Client: My target is phosphopantetheine adenylyltransferase: MKTVITYGTFDMFHIGHLKLLERAKELGDRLIVAVSSDELNKVKGKKVIIPYDQRAKIVESIKFVDMVIPEDNWEQKIKDVKDNNVDIFVMGDDWEGKFDFLKEHCEVVYLSRTKNVSTTQFKNSAESIIKLLEQMVKELE

My starting nanobody is: QVQLQESGGGLVQAGGSLRLSCAASGNIIEDYSSGWYRQAPGKEREFVAAIKTNGKTFYADSVKGRFTISRDNAKNTVYLQMNSLKPEDTAVYYCASGTFRYWGQGTQVTVSS

Here is the predicted structure of the unmutated complex.
């Protein structure tokens, strides 16, 4: 059994997430996805819309995903790889080189992301729309 | 919070069988993947088996063909049937569920040669 692991927040799950998970699954027989806890995202300063329990349940329901585990701290990756007999560690290529320390334990692969789709873009667009609407209301007074 | 309680561990001779049970206090077995890990003294914890909500199963290569994970959603319980046991299967066995957030305290399995 060839085991693949990947890490992410997966907030406001979208097609870019799905394509990344499909490509990660294609590298092996079992895909484990570690989903960032709400506590870890606070430490990272990351705005998260959907709580961990819901994000993890959505990810676990994806047909390419075989197992979901929590990511509670960024030091757990070596332990996760060892505990789960991981053969391939996968991240998006915006992380290129950042996880090369895992090469002592497994293969490390960086995948290109789907262009023009990200949770950050959606959140920024929503914030921009909210600001425009607030200004329009002020101008009607 | 959900609590998981393992049972069914014990001492068994090599070649024997044991059935482990993991009862959940909350209704999570139907809705979440569940699994078993084990840890021998002085060794790192290792994956043993998992079952997805759709019934698909995964096994560590060291136990494949000998162990069977199953569940009973009505009883909110996950099982590990362990056949053809070997001394190297000696470990504390832990069940986990709820996107692997909830863990039991473990049950000891000892396989004598």
């Amino acid at each position: 059994m060839k085991t693949v692991i990947t890490y992410g927040t997966f907030d406001m799950f979208h097609i870019g997430h799905l394509k990344l998970l499909e490509r990660a699954k294609e590298l092996g027989d079992r895909l484990i996805v570690a989903v960032s806890s709400d506590e870890l995202n606070k430490v990272k300063g990351k705005k998260v819309i959907i709580p961990y329990d819901q994000r993890a349940k959505i990810v676990e329901s994806i047909k390419f995903v075989d197992m979901v585990i929590p990511e509670d701290n960024w030091e757990q990756k070596i332990k996760d790889v060892k505990d789960n007999n991981v053969d391939i560690f996968v991240m998006g290529d915006d992380w290129e080189g950042k996880f090369d320390f895992l090469k002592e334990h497994c293969e490390v692969v960086y995948l290109s992301r789907t262009k023009n789709v990200s949770t950050t873009q959606f959140k920024n667009s929503a914030e921009s729309i909210i600001k425009l609407l607030e200004q329009m209301v002020k101008e009607l007074e | 919070q959900v609590q998981l309680q393992e049972s069914g561990g014990g001492l068994v001779q090599a070649g024997g069988s044991l059935r482990l049970s993991c009862a959940a206090s909350g209704n999570i077995i139907e809705d979440y993947s569940s699994g078993w890990y084990r840890q021998a003294p002085g060794k790192e914890r290792e994956f043993v088996a998992a079952i997805k909500t759709n019934g698909k199963t995964f096994y560590a290569d060291s136990v494949k063909g000998r162990f069977t994970i199953s569940r009973d959603n009505a009883k909110n319980t996950v099982y590990l049937q362990m056949n053809s046991l070997k001394p190297e299967d000696t470990a504390v066995y832990y069940c986990a569920s709820g996107t692997f957030r909830y863990w039991g305290q473990g049950t000891q399995v000892t396989v004598s040669s």

Where do they meet?

Consultant: On a target surface spanning helix residues Y52 to E60, a loop and strand through D66 to P70, and nearby R30, D83 and N84. Numbering is sequential along each chain, and residues are the nanobody's unless I call them the target's. All structures and outcomes here are computed, not measured. Each step is compared with the incumbent, the best design so far.

Client: Real talk, is S33K bad news for binding?

Consultant: Yes, predicted binding suffers badly. In CDR1, S33 hydrogen-bonds to target E60 through both backbone and side chain. Lysine offers a complementary charge but yields no reliable pose, perhaps because it is too long.

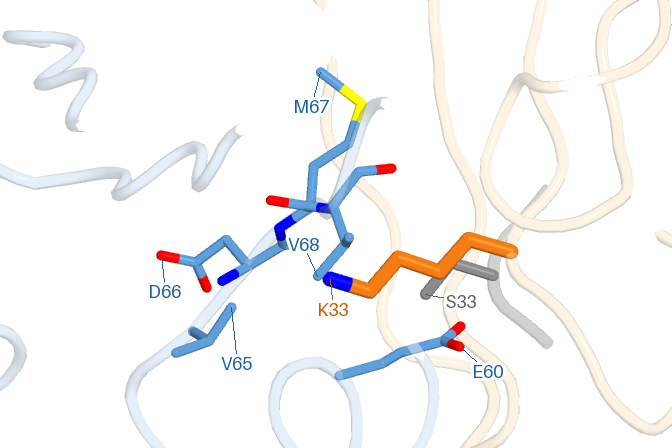
S33K near target E60 and D66, with the old side chain gray, the new one orange and target residues blue. These views use one predicted model apiece and draw its polar contacts as dashes; a bond that most other predictions lack is treated as absent in the text.

Client: Label Y59A as gain, loss or neutral.

Consultant: Neutral in the prediction, so it isn't kept. This CDR2 position only grazes target M1 with either side chain.

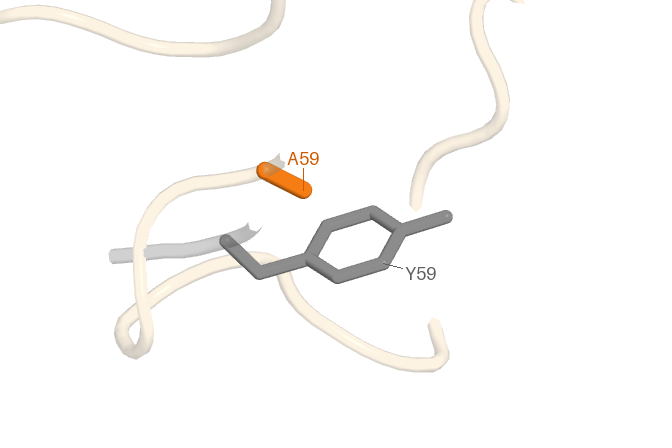
Y59A, with no target residue close enough to draw.

Client: Claim: K52L and the incumbent bind about equally. True or false?

Consultant: False; K52L is predicted to bind far worse. In CDR2, K52 forms a salt bridge with target D66 and hydrogen-bonds to target V65's backbone. Leucine's side chain can do neither, and the placement becomes uncertain.

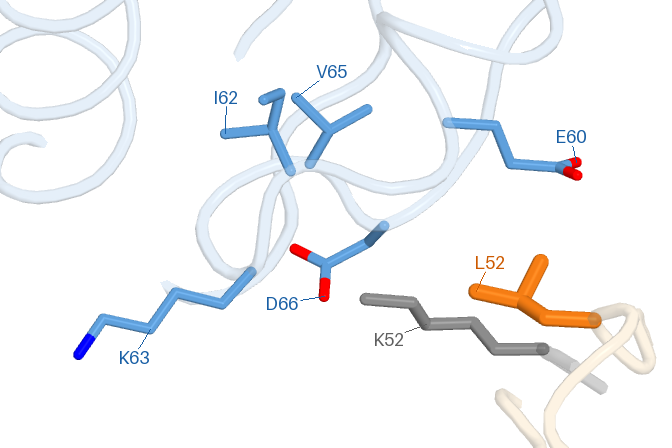
K52L beside target V65 and D66.

Client: Is Y32N bad news?

Consultant: No, the prediction is neutral, and the incumbent stays. This CDR1 residue loses its faint touch on target E60. Elsewhere, gains and losses may cancel: T53 picks up a hydrogen bond to target E60, for instance, while D31 loses one to target K57.

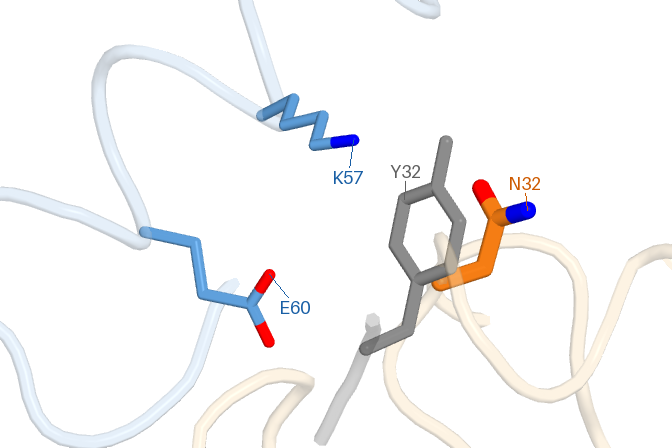
Y32N near target K57 and E60.

Client: Gain, loss or neutral for D31V, K52Y and T99P together?

Consultant: A large predicted loss, with no dependable pose. In the incumbent, D31's backbone bonds to target K57, K52 pairs with target D66, and T99 in CDR3 hydrogen-bonds to target Y52. This step alone can't divide the blame.

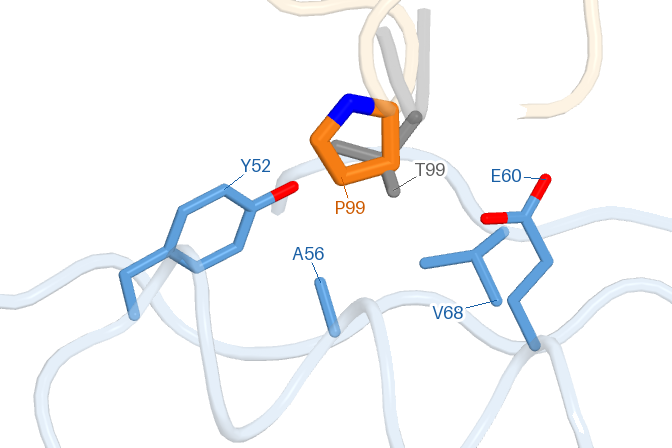
T99P among target Y52, A56 and V68.

Client: True or false: R101Y binds about as well as the incumbent?

Consultant: False; it is expected to bind worse. R101 in CDR3 rests against target Y52 and P70 and forms a salt bridge with target D53. Tyrosine leaves the docking uncertain, possibly for want of that charge pair.

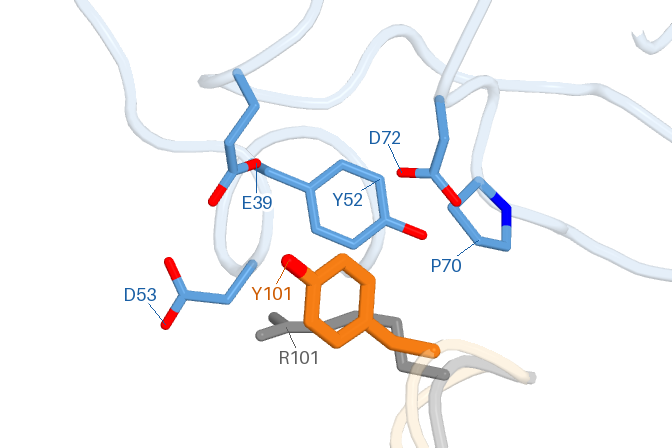
R101Y near target Y52, D53 and P70.

Client: Are Y32L, T99K and R101F together bad news?

Consultant: Yes, modelled binding drops sharply, and no trustworthy pose emerges. Y32 has little contact to lose, but the mutations remove T99's hydroxyl and R101's charge, which engage target Y52 and D53. Their separate effects are unresolved.

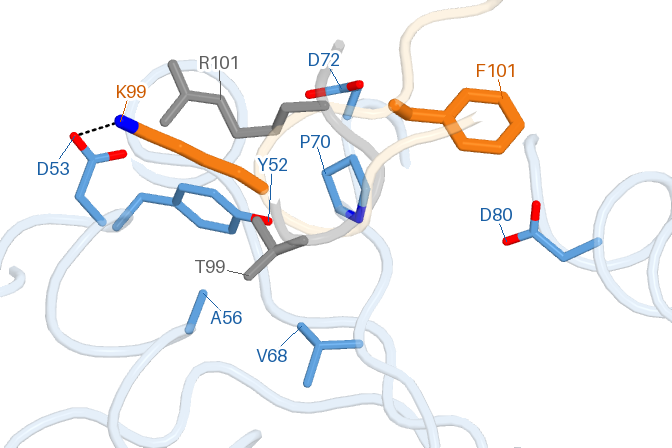
T99K and R101F near target Y52, D53 and V68.

Client: How would you label D31A?

Consultant: A predicted gain, making it the new incumbent. This CDR1 position keeps its backbone hydrogen bond to target K57, which needs no particular side chain, and R101 adds a salt bridge to target D72. The local contacts don't explain why alanine helps.

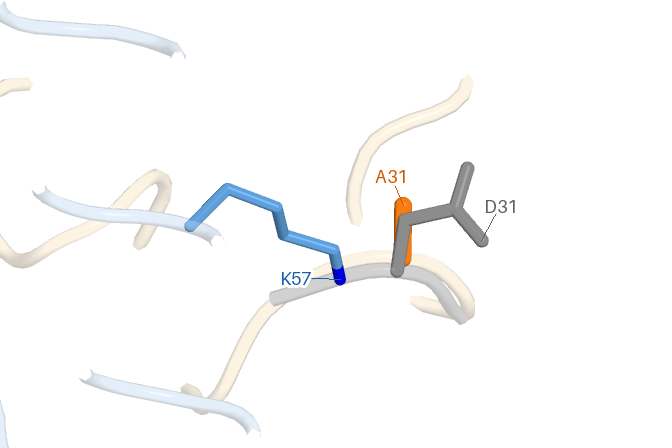
D31A beside target K57.

Client: Claim: adding T99N leaves binding about the same.

Consultant: False; predicted binding is worse. Threonine bonds to target Y52 and nestles against target A56 and V68, whereas asparagine only skims them. Despite new contacts elsewhere, the salt bridges to target D66 and D72 go, as does S33's backbone bond to target E60.

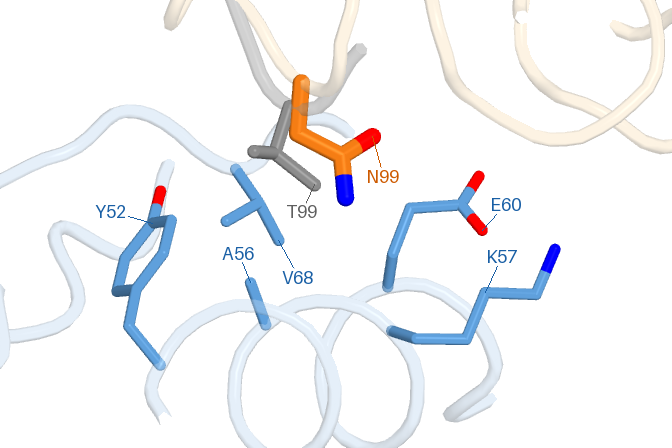
T99N among target Y52, A56 and V68.

Client: Is K52Y alone bad news?

Consultant: Yes, computed binding suffers greatly, with no credible placement. Tyrosine can't replace lysine's charge beside target D66, and its ring may fit poorly against the target's backbone at V65.

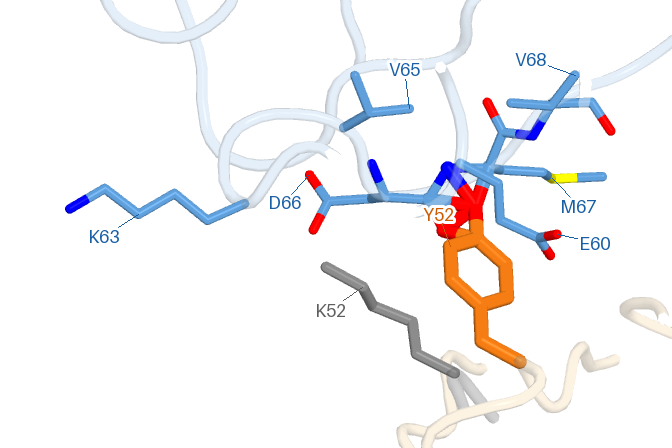
K52Y near target V65 and D66.

Client: Gain, loss or neutral for F100H?

Consultant: A predicted loss. In CDR3, histidine still lies against target M67 and I69 and adds a hydrogen bond to target V68's backbone, while framework Y37 loses its packing against target N84. That greasy patch probably prefers phenylalanine to a more polar ring.

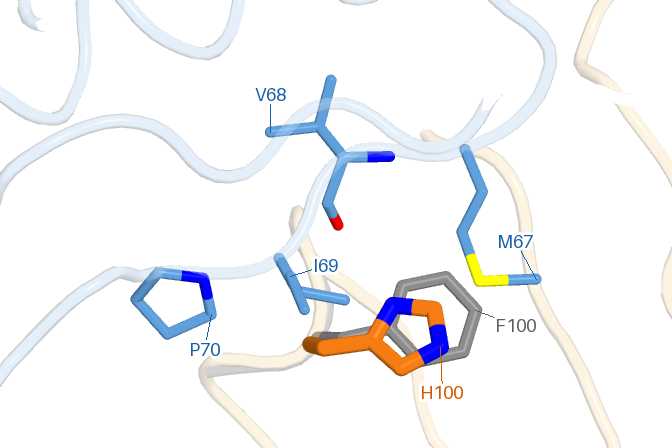
F100H beside target M67, V68 and I69.

Client: Claim: T99P alone matches the incumbent.

Consultant: False; it is predicted to bind far worse. Proline retains contact with target A56 and V68 but loses the hydrogen bond to target Y52. The salt bridges to target D66 and D72 also vanish, suggesting that its rigid backbone disturbs the wider fit.

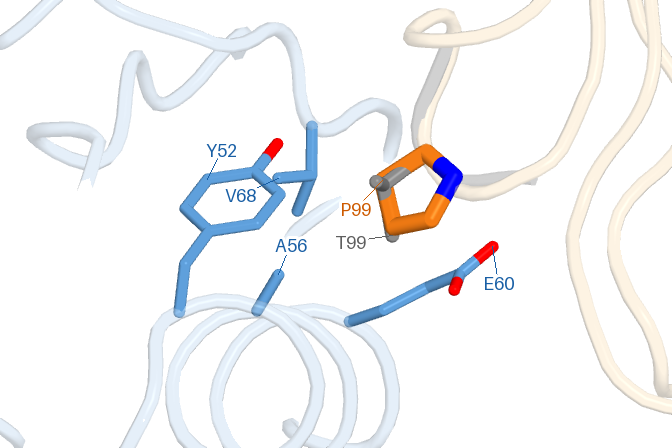
T99P near target Y52, A56 and V68.

Client: Real talk, is K52D bad news?

Consultant: Yes, expected binding falls steeply, and the pose is unresolved. Aspartate would put a negative charge where lysine pairs with target D66, and it can't donate the hydrogen bond to target V65.

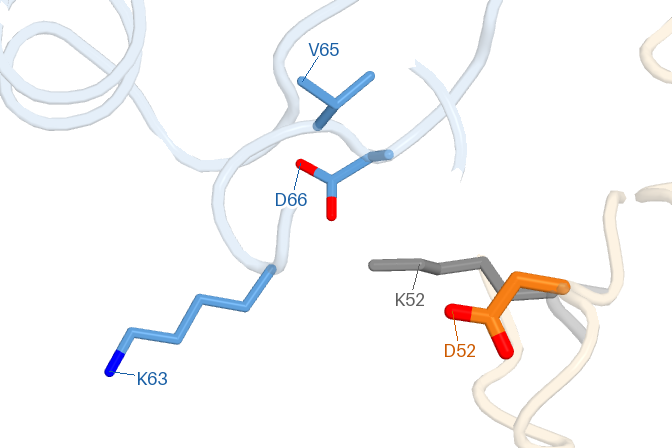
K52D laid onto the earlier design's pose, near target K63, V65 and D66.

Client: Which label does Y32H get?

Consultant: A predicted gain, so it joins D31A in the incumbent. Tyrosine at this stage leans on target K57; histidine instead touches and hydrogen-bonds to target E60. K52 also gains a bond to target K63's backbone. The smaller polar ring may suit this charged surface better.

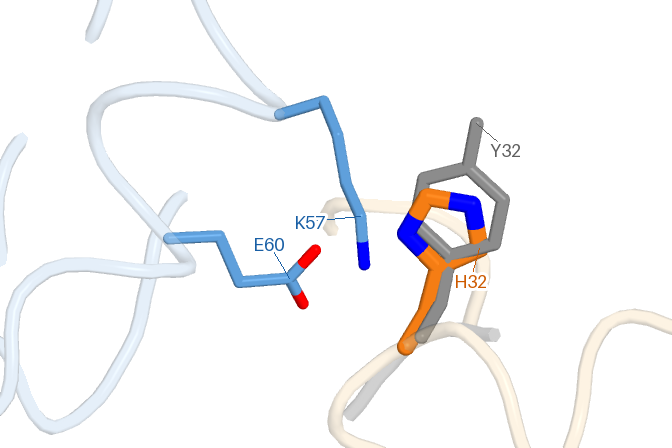
Y32H beside target K57 and E60.

Client: True or false: T53S, F58N and T99N together leave binding about equal?

Consultant: False; predicted binding improves, and all three are kept. In CDR2, S53 hydrogen-bonds to target K57 and E60, where threonine has no lasting contact. N58 trades phenylalanine's packing against target M1 and D66 for hydrogen bonds to target R30 and the backbone of target D66. N99 leaves target Y52, A56 and V68 to rest against target E60, which H32 no longer contacts.

Since T99N alone is a predicted loss in an earlier background, the other changes may offset it or alter its setting. No single mutation can take the credit.

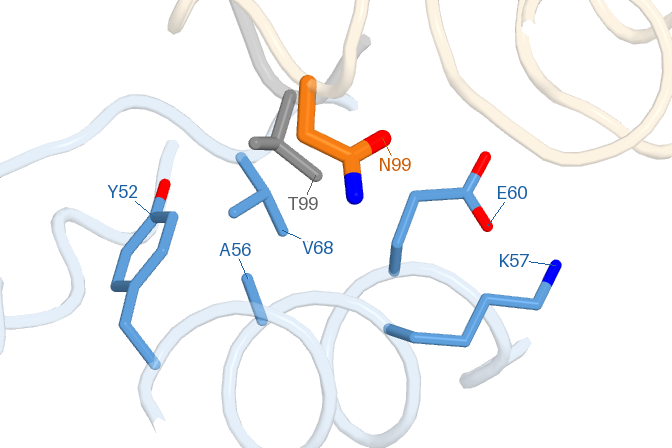
T99N near target Y52, K57 and E60.

Client: Is N99R bad news?

Consultant: Yes, predicted binding suffers, so N99 stays. Arginine adds a salt bridge with target E60 and reaches target A56, K57 and V68, but S53 loses its hydrogen bonds to target E60. The two may compete for that glutamate.

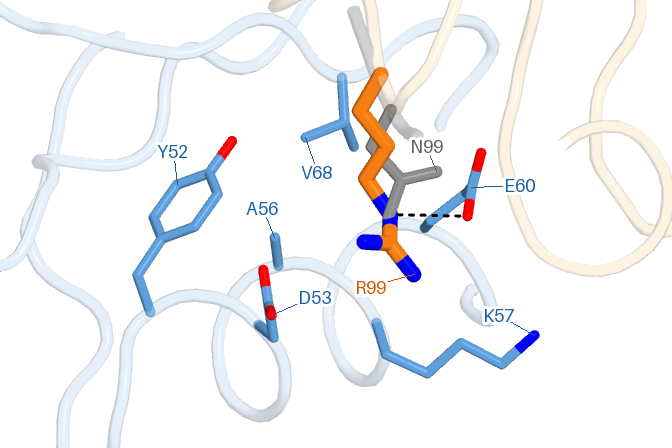
N99R among target A56, K57, E60 and V68.

Client: Which design is best overall?

Consultant: The one carrying D31A, Y32H, T53S, F58N and T99N. It has a confidently modelled interface and is predicted to bind far better than the start: QVQLQESGGGLVQAGGSLRLSCAASGNIIEAHSSGWYRQAPGKEREFVAAIKSNGKTNYADSVKGRFTISRDNAKNTVYLQMNSLKPEDTAVYYCASGNFRYWGQGTQVTVSS

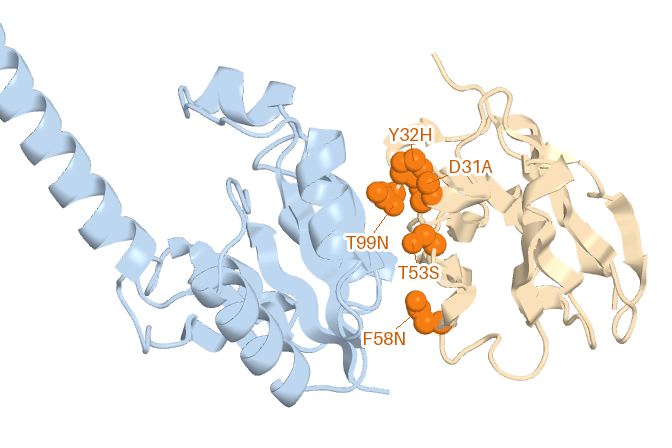
The final complex, with the target pale blue, the binder pale orange and side chains that differ from the start as orange spheres.

Client: So what does this target want from a binder?

Consultant: The predictions favor compact polar side chains around target E60, as S33, S53 and N99 supply in combination, with alanine at 31 and histidine at 32. They strongly favor lysine at 52, which ends up bonding to the target's backbone at E60, I62 and V65, while K56 pairs with target D66 and N58 bonds to target R30.

In CDR3, they favor hydrophobic F100 against target M67 and I69, and positive R101 beside target D53. Framework Y37, R45 and F47 cover the target's M67, D83 and N84, though no mutation tests them.

They argue against replacing K52, putting lysine at 33, or placing proline or arginine at 99. An added hydrogen bond or salt bridge is best judged together with what its neighbors lose.